A binder for this site on an Xre family transcription regulator from Lactobacillaceae has a mixed chemical problem to solve. The target's helices offer nonpolar side chains that are favorable to bury, but close beside them lie amides, acids and bases, which are costly to strip of water unless they receive a partner. All the structures and outcomes that follow are computed, and none is measured in an assay.

The target sequence: MVLNSAREWVDWSCYYFLISWSVLLRCEAIITTIVPFKGIIVSEVMKMKTTATILKEIRQHYQISQAKLAKLLNTSVRTVQHWEQADYQPSGTAVRLIQILATDDAVYTALTNLEEENTIMYLEHDDQKFTIMGVQFRNQEEYRATMNAIISNMYEGFEPTKEDVQDARRFYDEGPISAQEMLARIRTSTNRKAE

The starting minibinder, of 90 residues: SIYEELYEEIREESDPSDSEAKNFIEAFLLLLEELDDPDDDDPEDEDLVEYFLRLLKAMPKSDDPRARAHYYIQLFLLLRILLRRFRRRH

Predicted structure:
């Protein structure tokens, strides 16, 4: 009942793939990654992932959008979209950064910290008074949490207004709200933004 | 709708007793119904909706008020981005 032959078939496909294709492609930069598994052949098959696949795995692992990934890689959203569609290959420097980002969480943290510093410069705030666009928060913890949420949305093109920050502030004072109340708050802000 | 697979996955994994997650899901569905335009096929909007659904799926199950408040603020602001982008095209 258990299909051992299916697992063996997958293993042989990996070996064939390694022999025929392992040297040729854009996965060469991953070759320095040492896999602790016993079979060196399994390690080399894992190195055959395409850059497009690696990028999608990075986004899935960190739960981020193409727009945020583009900011971390210091490139445009359109460029990341093309890379994930395999329309053309990244430069060797970009491939190296992508591979390091895929294998080391500390790189993600460093890039995120750098990008947060760049983004926060465009948001009026006061770290000592705990204000964002003039909206007062009760303590550092609430201020930081709200700042982080706003910055994350700014990567997606969010241009915060004071009313948006006031609405965010209210979540600390109010419990759960209904879907209709959420939509009413969203619609009010969106209608006024056009003015 | 290209989001049906993610939506079904979220429904199967969501806690039916989590009224706050249900409120975000209901708000999202009402927003999609309002903004559905079969002639408007913008890949950036599909990426944002996919991101919203993945973020909703990752919402912590913890009773920690700090972790949940951060998450709700982030989801709420993302819903505004989606509405704002859809209205700019019309």
């Amino acid at each position: 009942m258990v299909l051992n032959s299916a697992r063996e078939w997958v293993d042989w496909s990996c070996y064939y793939f390694l022999i025929s294709w392992s040297v040729l492609l854009r996965c060469e930069a991953i070759i320095t990654t040492i896999v602790p598994f016993k079979g060196i052949i399994v390690s080399e098959v894992m190195k055959m992932k395409t850059t497009a696949t690696i990028l999608k795995e990075i986004r899935q692992h960190y739960q981020i959008s193409q727009a945020k990934l583009a900011k971390l890689l210091n490139t445009s959203v359109r460029t990341v979209q093309h890379w994930e569609q395999a329309d053309y290959q990244p430069s060797g420097t970009a491939v190296r950064l992508i591979q390091i980002l895929a294998t080391d969480d500390a790189v993600y943290t460093a890039l995120t910290n750098l990008e947060e510093e760049n983004t926060i410069m465009y948001l009026e705030h006061d770290d000592q008074k705990f204000t964002i666009m003039g909206v007062q928060f009760r303590n550092q913890e609430e201020y930081r949490a709200t700042m982080n949420a706003i910055i994350s949305n700014m990567y997606e093109g969010f241009e915060p207004t004071k009313e948006d920050v006031q609405d965010a502030r209210r979540f600390y004072d109010e419990g759960p709200i209904s879907a209709q109340e959420m939509l009413a708050r969203i619609r009010t802000s969106t209608n006024r933004k056009a003015e | 709708s290209i989001y049906e697979e993610l939506y079904e996955e979220i429904r199967e994994e969501s806690d039916p007793s989590d009224s706050e997650a249900k409120n975000f899901i209901e708000a999202f569905l009402l927003l999609l119904e309002e903004l559905d335009d079969p002639d408007d096929d913008d890949p950036e909007d599909e990426d944002l909706v996919e991101y919203f659904l993945r973020l909703l799926k990752a919402m912590p199950k913890s009773d920690d008020p700090r972790a949940r408040a951060h998450y709700y603020i982030q989801l709420f602001l993302l819903l505004r981005i989606l509405l704002r982008r859809f209205r700019r095209r019309h």

Binder helix 2 lies against the target's A179, M182 and L183. Helix 3 meets the target around I64 and E156, while helix 4 runs from the target's E141, past A149, N153 and D167, to I186. Mutations are always in the binder. Each variant is built on and compared with the template, meaning the best design so far.

With L55->H in place, the binder is predicted to underperform the template. This helix 3 position only grazes the target's Q63, whether it holds leucine or histidine. Elsewhere, the backbone hydrogen bond between binder L78 and target N153 disappears. The more polar ring may disturb how helix 3 sits, but the local contacts do not explain the result.

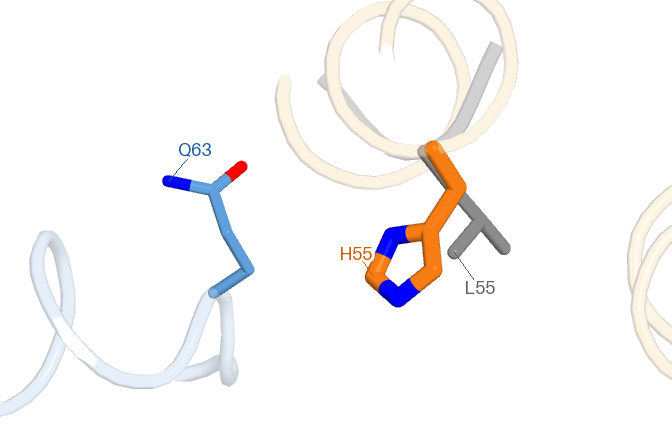
L55->H beside target Q63, with the old side chain in gray, the new one in orange and the target in blue. The close-ups each come from a single predicted structure, whose polar contacts are dashed; the text counts only contacts that most of the models share.

The variant E26->M/L30->S/R54->K is classed as reducing predicted affinity. In the template, E26 and L30 of helix 2 rest on the target's A179 and L183, and R54 of helix 3 hydrogen bonds to target Q60. The variant cannot be placed reliably, so its contacts are unknown. Trading leucine for a small, polar serine plausibly removes nonpolar cover from L183, though any of the three mutations could be responsible.

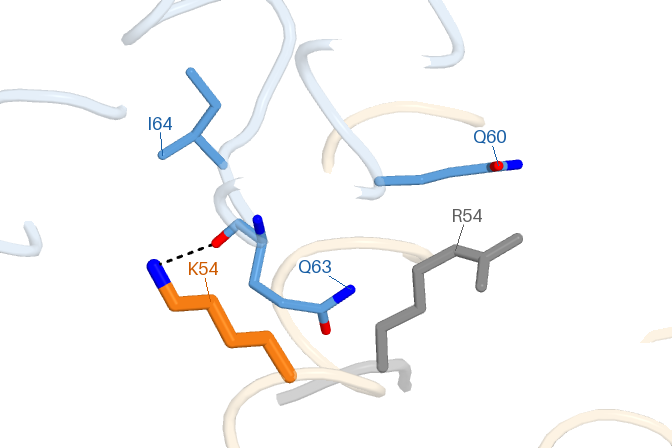
R54->K with target Q60, Q63 and I64.

With I73->L, the binder is expected to bind the target less avidly. I73, on helix 4, nestles among the target's A149, A168, F171 and Y172, and with leucine no dependable binding geometry emerges. The two side chains are isomers, but isoleucine branches nearer the backbone. This suggests that, in this template, shape matters as well as hydrophobicity.

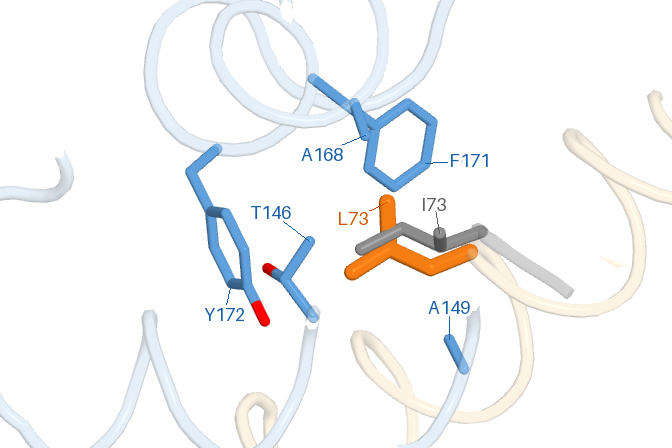
I73->L among target T146, A149, A168, F171 and Y172.

Carrying Y51->K/L55->Q/R88->I, the binder falls short of the template in the prediction. The Y51 ring on helix 3 spreads over the target's I64, S65 and E156, whereas lysine keeps only E156, with which it forms a salt bridge. Q55 loses the faint touch on target Q63, and I88 on helix 4 removes a positive charge from near target K193 without making a lasting contact. The charges look better matched, so lost ring packing is a reasonable suspect, although it is not tested alone.

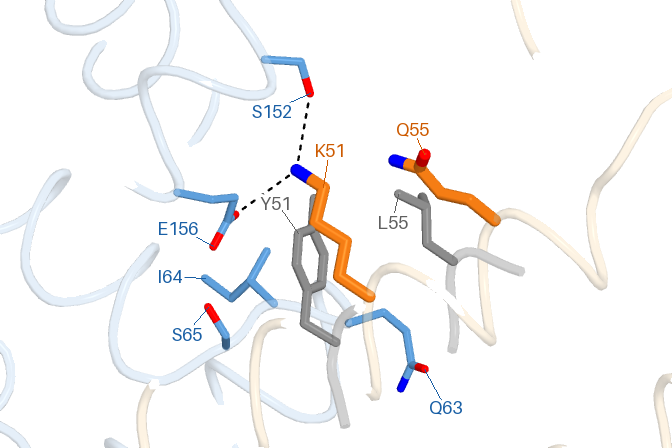
Y51->K/L55->Q with target Q63, I64, S65, S152 and E156.

The pair K57->A/L78->S counts as affinity-enhancing in the computation. Position 57 on helix 3 has no persistent contact with the target before or after. Position 78 on helix 4 keeps its hydrogen bond to target N153, made through the backbone. The gains appear elsewhere: binder N23 reaches target A179, and binder D47 and R87 hydrogen bond to the target's A67 backbone and T190, respectively, while some other packing is lost. Smaller side chains may let the helices settle differently, but neither mutation can be credited separately. Both enter the template.

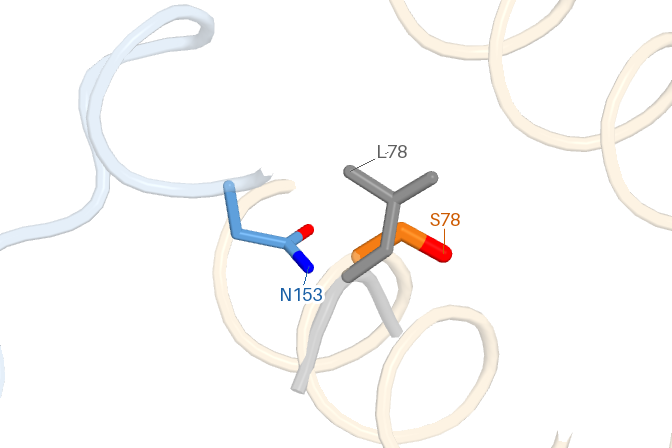
L78->S near target N153, with the old binder overlaid on the new pose.

With F76->V, the binder is expected to bind far less avidly. F76 projects from helix 4 onto the target's D167, F171, R185 and I186, and the valine variant has no trustworthy placement. A phenyl ring can cover both nonpolar residues and the carbon stems of charged ones. Valine is also hydrophobic, but probably much too short to span this surface.

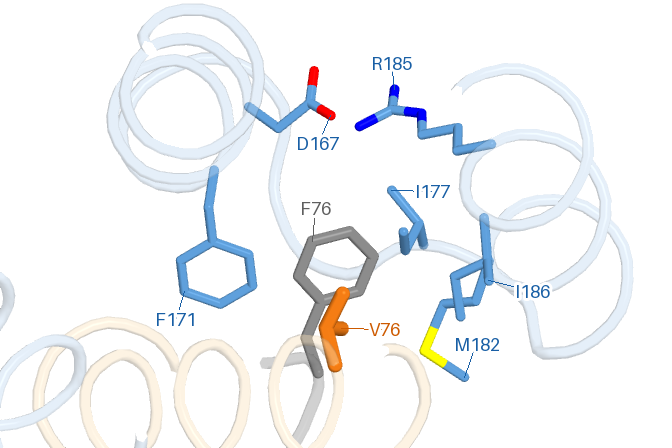
F76->V with target D167, F171, M182, R185 and I186.

With L31->V/R54->K in place, the binder is predicted to do worse than the template. L31 on helix 2 packs against target L183, which the shorter valine scarcely reaches. K54 keeps arginine's contact with target Q63 and is no longer close to the like charge of target R59, but gives up a hydrogen bond to the target's I64 backbone. Binder R88 also loses a salt bridge to target E159. Either mutation could account for the decline.

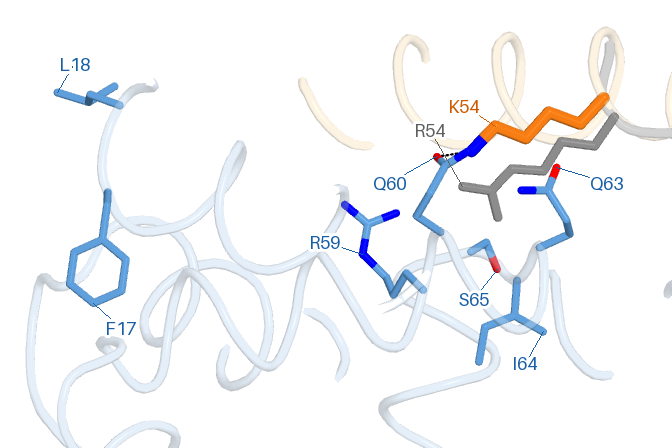
R54->K with target R59, Q60, Q63, I64 and S65.

The mutation I73->Y is classed as lowering modelled affinity. Tyrosine retains the target's A149, A168 and F171, exchanges Y172 for T146 and D167, and hydrogen bonds to the D164 backbone. Meanwhile, binder R80 loses its packing on target D167 and its hydrogen bond to the target's R185 backbone. The larger ring seems to win its contacts at the expense of others along helix 4.

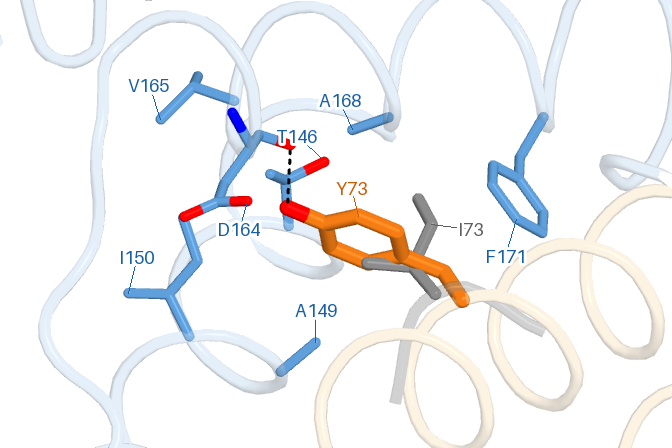
I73->Y with target T146, A149, D164, A168 and F171.

With E5->K/H70->V/S78->Q, the binder is expected to hold the target less tightly. Position 5 on helix 1 makes no sustained contact with either charge. H70 on helix 4 lies on the target's A145, N148 and A149 and hydrogen bonds to the A145 backbone, while valine keeps only the packing on A145. Q78 still hydrogen bonds to target N153, though no longer through its backbone. Losing histidine's reach and polarity is the most visible cost, but the other mutations may contribute.

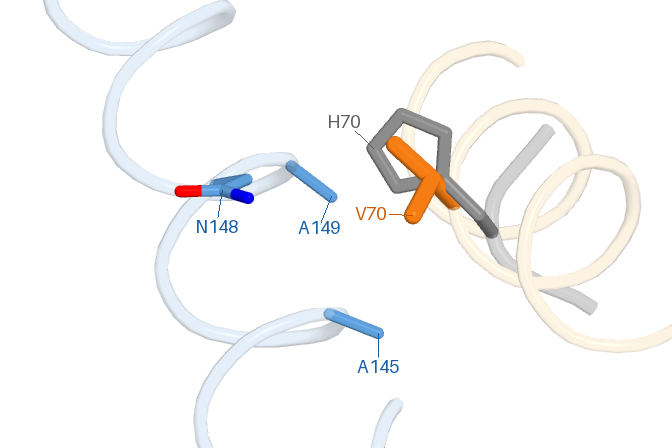
H70->V with target A145, N148 and A149.

With R80->K in place, the binder is predicted to outperform the template. Lysine preserves this helix 4 position's salt bridges to the target's D164 and D167, its hydrogen bond to S189 and its contact with I186. It drops the hydrogen bond to the R185 backbone and packs against F158 and D164 instead of D167 and S189. Its compact charged tip may fit the acidic pair better, with its carbon chain lying on the nonpolar neighbors. Here a single mutation earns the credit, and K80 is carried forward.

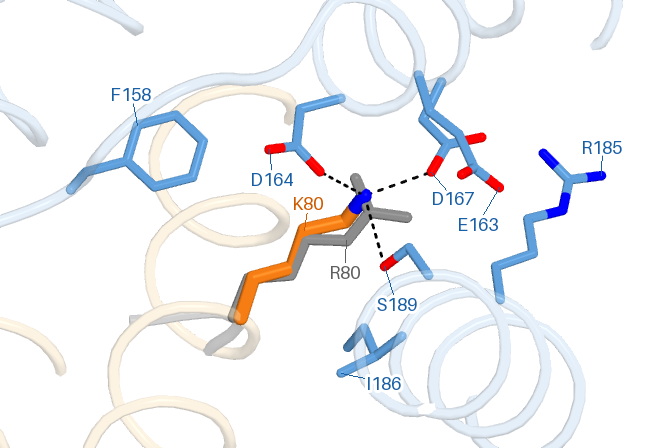
R80->K with target F158, D164, D167, I186 and S189.

The variant Y51->R/Q74->K/R87->F is classed as sharply reducing predicted affinity. R51 keeps tyrosine's contacts with the target's N153 and E156, adding a salt bridge to E156 and a hydrogen bond to S152. On helix 4, K74 keeps the backbone bond to target N153 but loses glutamine's packing on A149 and S152. F87 stays on target T190 but cannot hydrogen bond to N191. A charge at 74 may be poorly accommodated, though the cause is not isolated. Again, a new salt bridge from position 51 does not secure a better design.

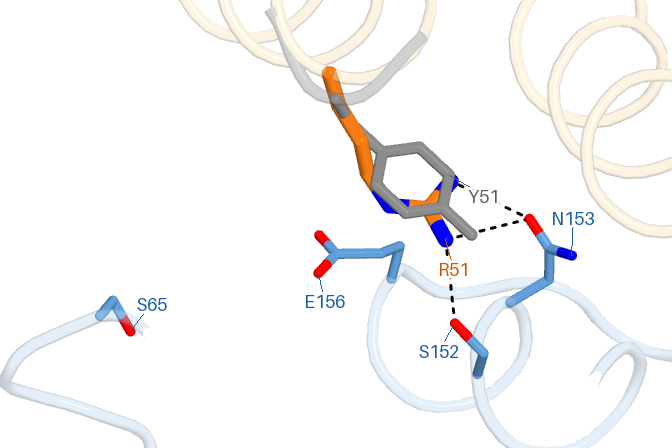
Y51->R with target S65, S152, N153 and E156.

With A27->V/R54->M/L77->N, the binder is expected to bind more avidly. V27 on helix 2 meets the same target residues as alanine, A179, M182 and L183, and presumably fills the space more fully. M54 removes the positive charge near target R59 and packs on I64 as well as Q63. On helix 4, N77 gives up leucine's contact with target I150 and keeps F158, while packing against and hydrogen bonding to N153, amide to amide. Each change is chemically plausible, but the gain belongs to the set, and all three join the template.

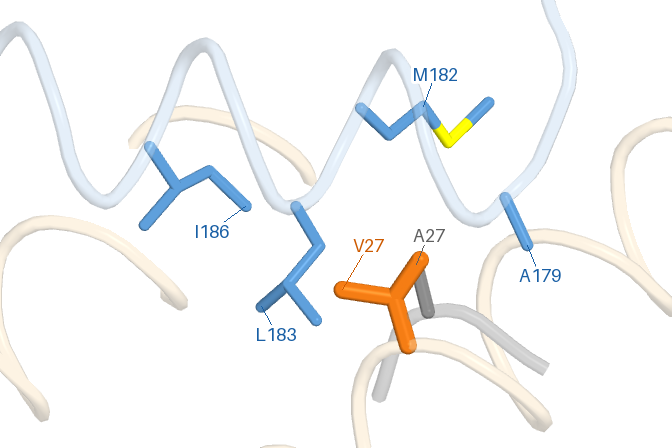
A27->V against target A179, M182, L183 and I186.

With I73->L in the current template, the binder is predicted to perform about as well as before. Isoleucine now touches the target's T146, A149 and A168, and leucine keeps these and adds F171. The same mutation was unfavorable in the starting design, so the intervening changes have apparently made this position more accommodating. With no clear gain, I73 stays.

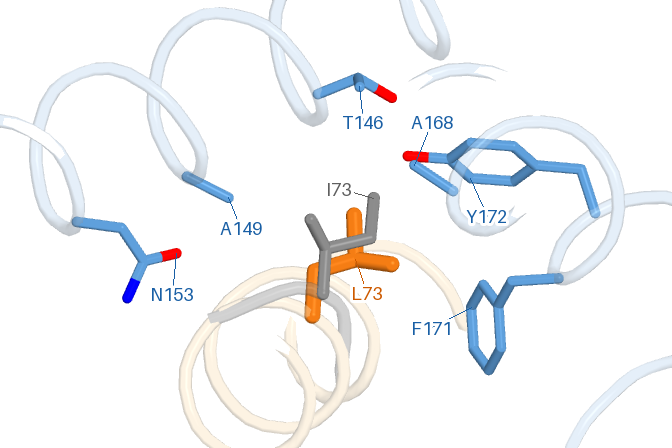
I73->L with target T146, A149, A168, F171 and Y172.

The combination E33->M/M54->T/R66->Y comes out as affinity-neutral in the prediction. M33 on helix 2 loses glutamate's marginal contact with target R7. T54 only brushes target Q63 and no longer reaches I64. Y66 on helix 4 replaces a salt bridge to target E141 with packing on E141 and E142. These changes may each matter little, or they may offset one another, and the template is unchanged.

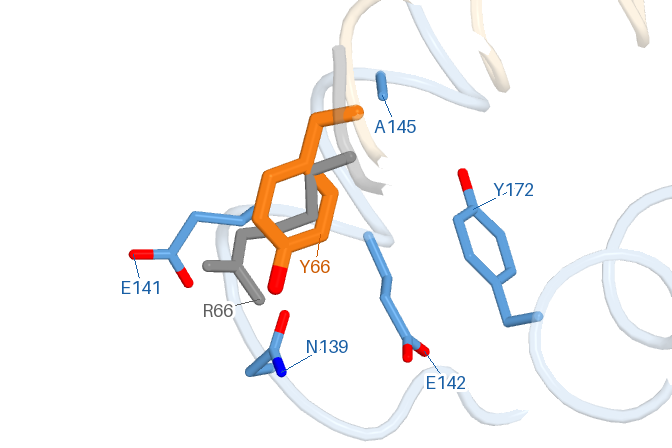
R66->Y with target N139, E141, E142 and A145.

With Y3->E/R85->K/R87->Y, the binder is expected to bind much as before. E3 on helix 1 loses tyrosine's contact with target R7, and K85 on helix 4 loses arginine's hydrogen bond to the target's E156 backbone. Y87 stays on target T190 while removing a positive charge near R187. The binder also shifts, bringing its I25 and E26 against the target's Y15 and R7, which may compensate for the losses. These mutations are not kept.

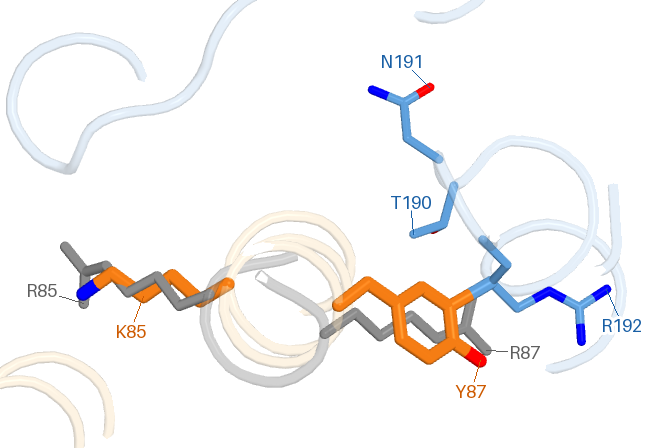
R87->Y and R85->K with target T190, N191 and R192, the old binder overlaid on the new pose.

The best design overall therefore carries A27->V/R54->M/K57->A/L77->N/L78->S/R80->K. It is predicted to be far better than the starting design, and its interface is modelled with confidence.

Its sequence: SIYEELYEEIREESDPSDSEAKNFIEVFLLLLEELDDPDDDDPEDEDLVEYFLMLLAAMPKSDDPRARAHYYIQLFNSLKILLRRFRRRH

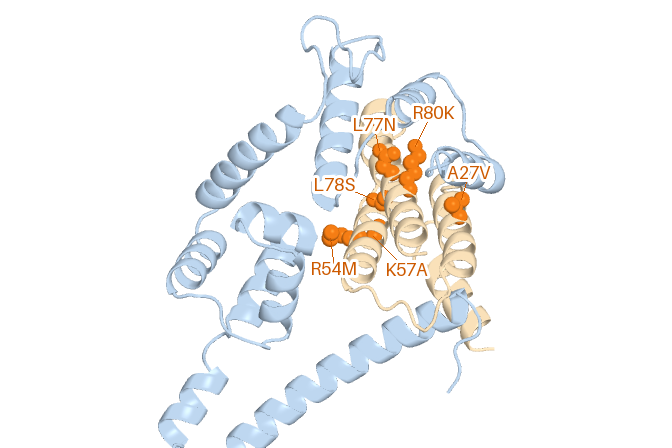
The final complex, with the target in pale blue, the binder in pale orange and the side chains that differ from the start as orange spheres.

For this target, the predictions favor an interface carried by binder helix 4. The clearest preferences, each from a single mutation, are a large ring at 76 against the target's M182, R185 and I186, lysine at 80 for the target's D164 and D167, and a medium aliphatic residue at 73 beside the target's A149 and A168. Isoleucine is the safer choice there, since leucine's effect depends on the template. Grouped mutations give more tentative support to binder H70, Q74 and N77 along the target's N148 to N153 stretch, and to small residues at 57 and 78.

On the flanks, the predictions lean toward nonpolar V27, L30 and L31 on binder helix 2 to cover the target's A179, M182 and L183, and toward Y51, with an uncharged residue at 54, on helix 3 near the target's I64. Binder positions 3, 33, 66, 85 and 87 appear more tolerant in the combinations tried. The computed outcomes argue against valine at 76, tyrosine at 73 and histidine at 55, and suggest caution about shortening the helix 2 leucines or giving up the ring at 51 for a salt bridge.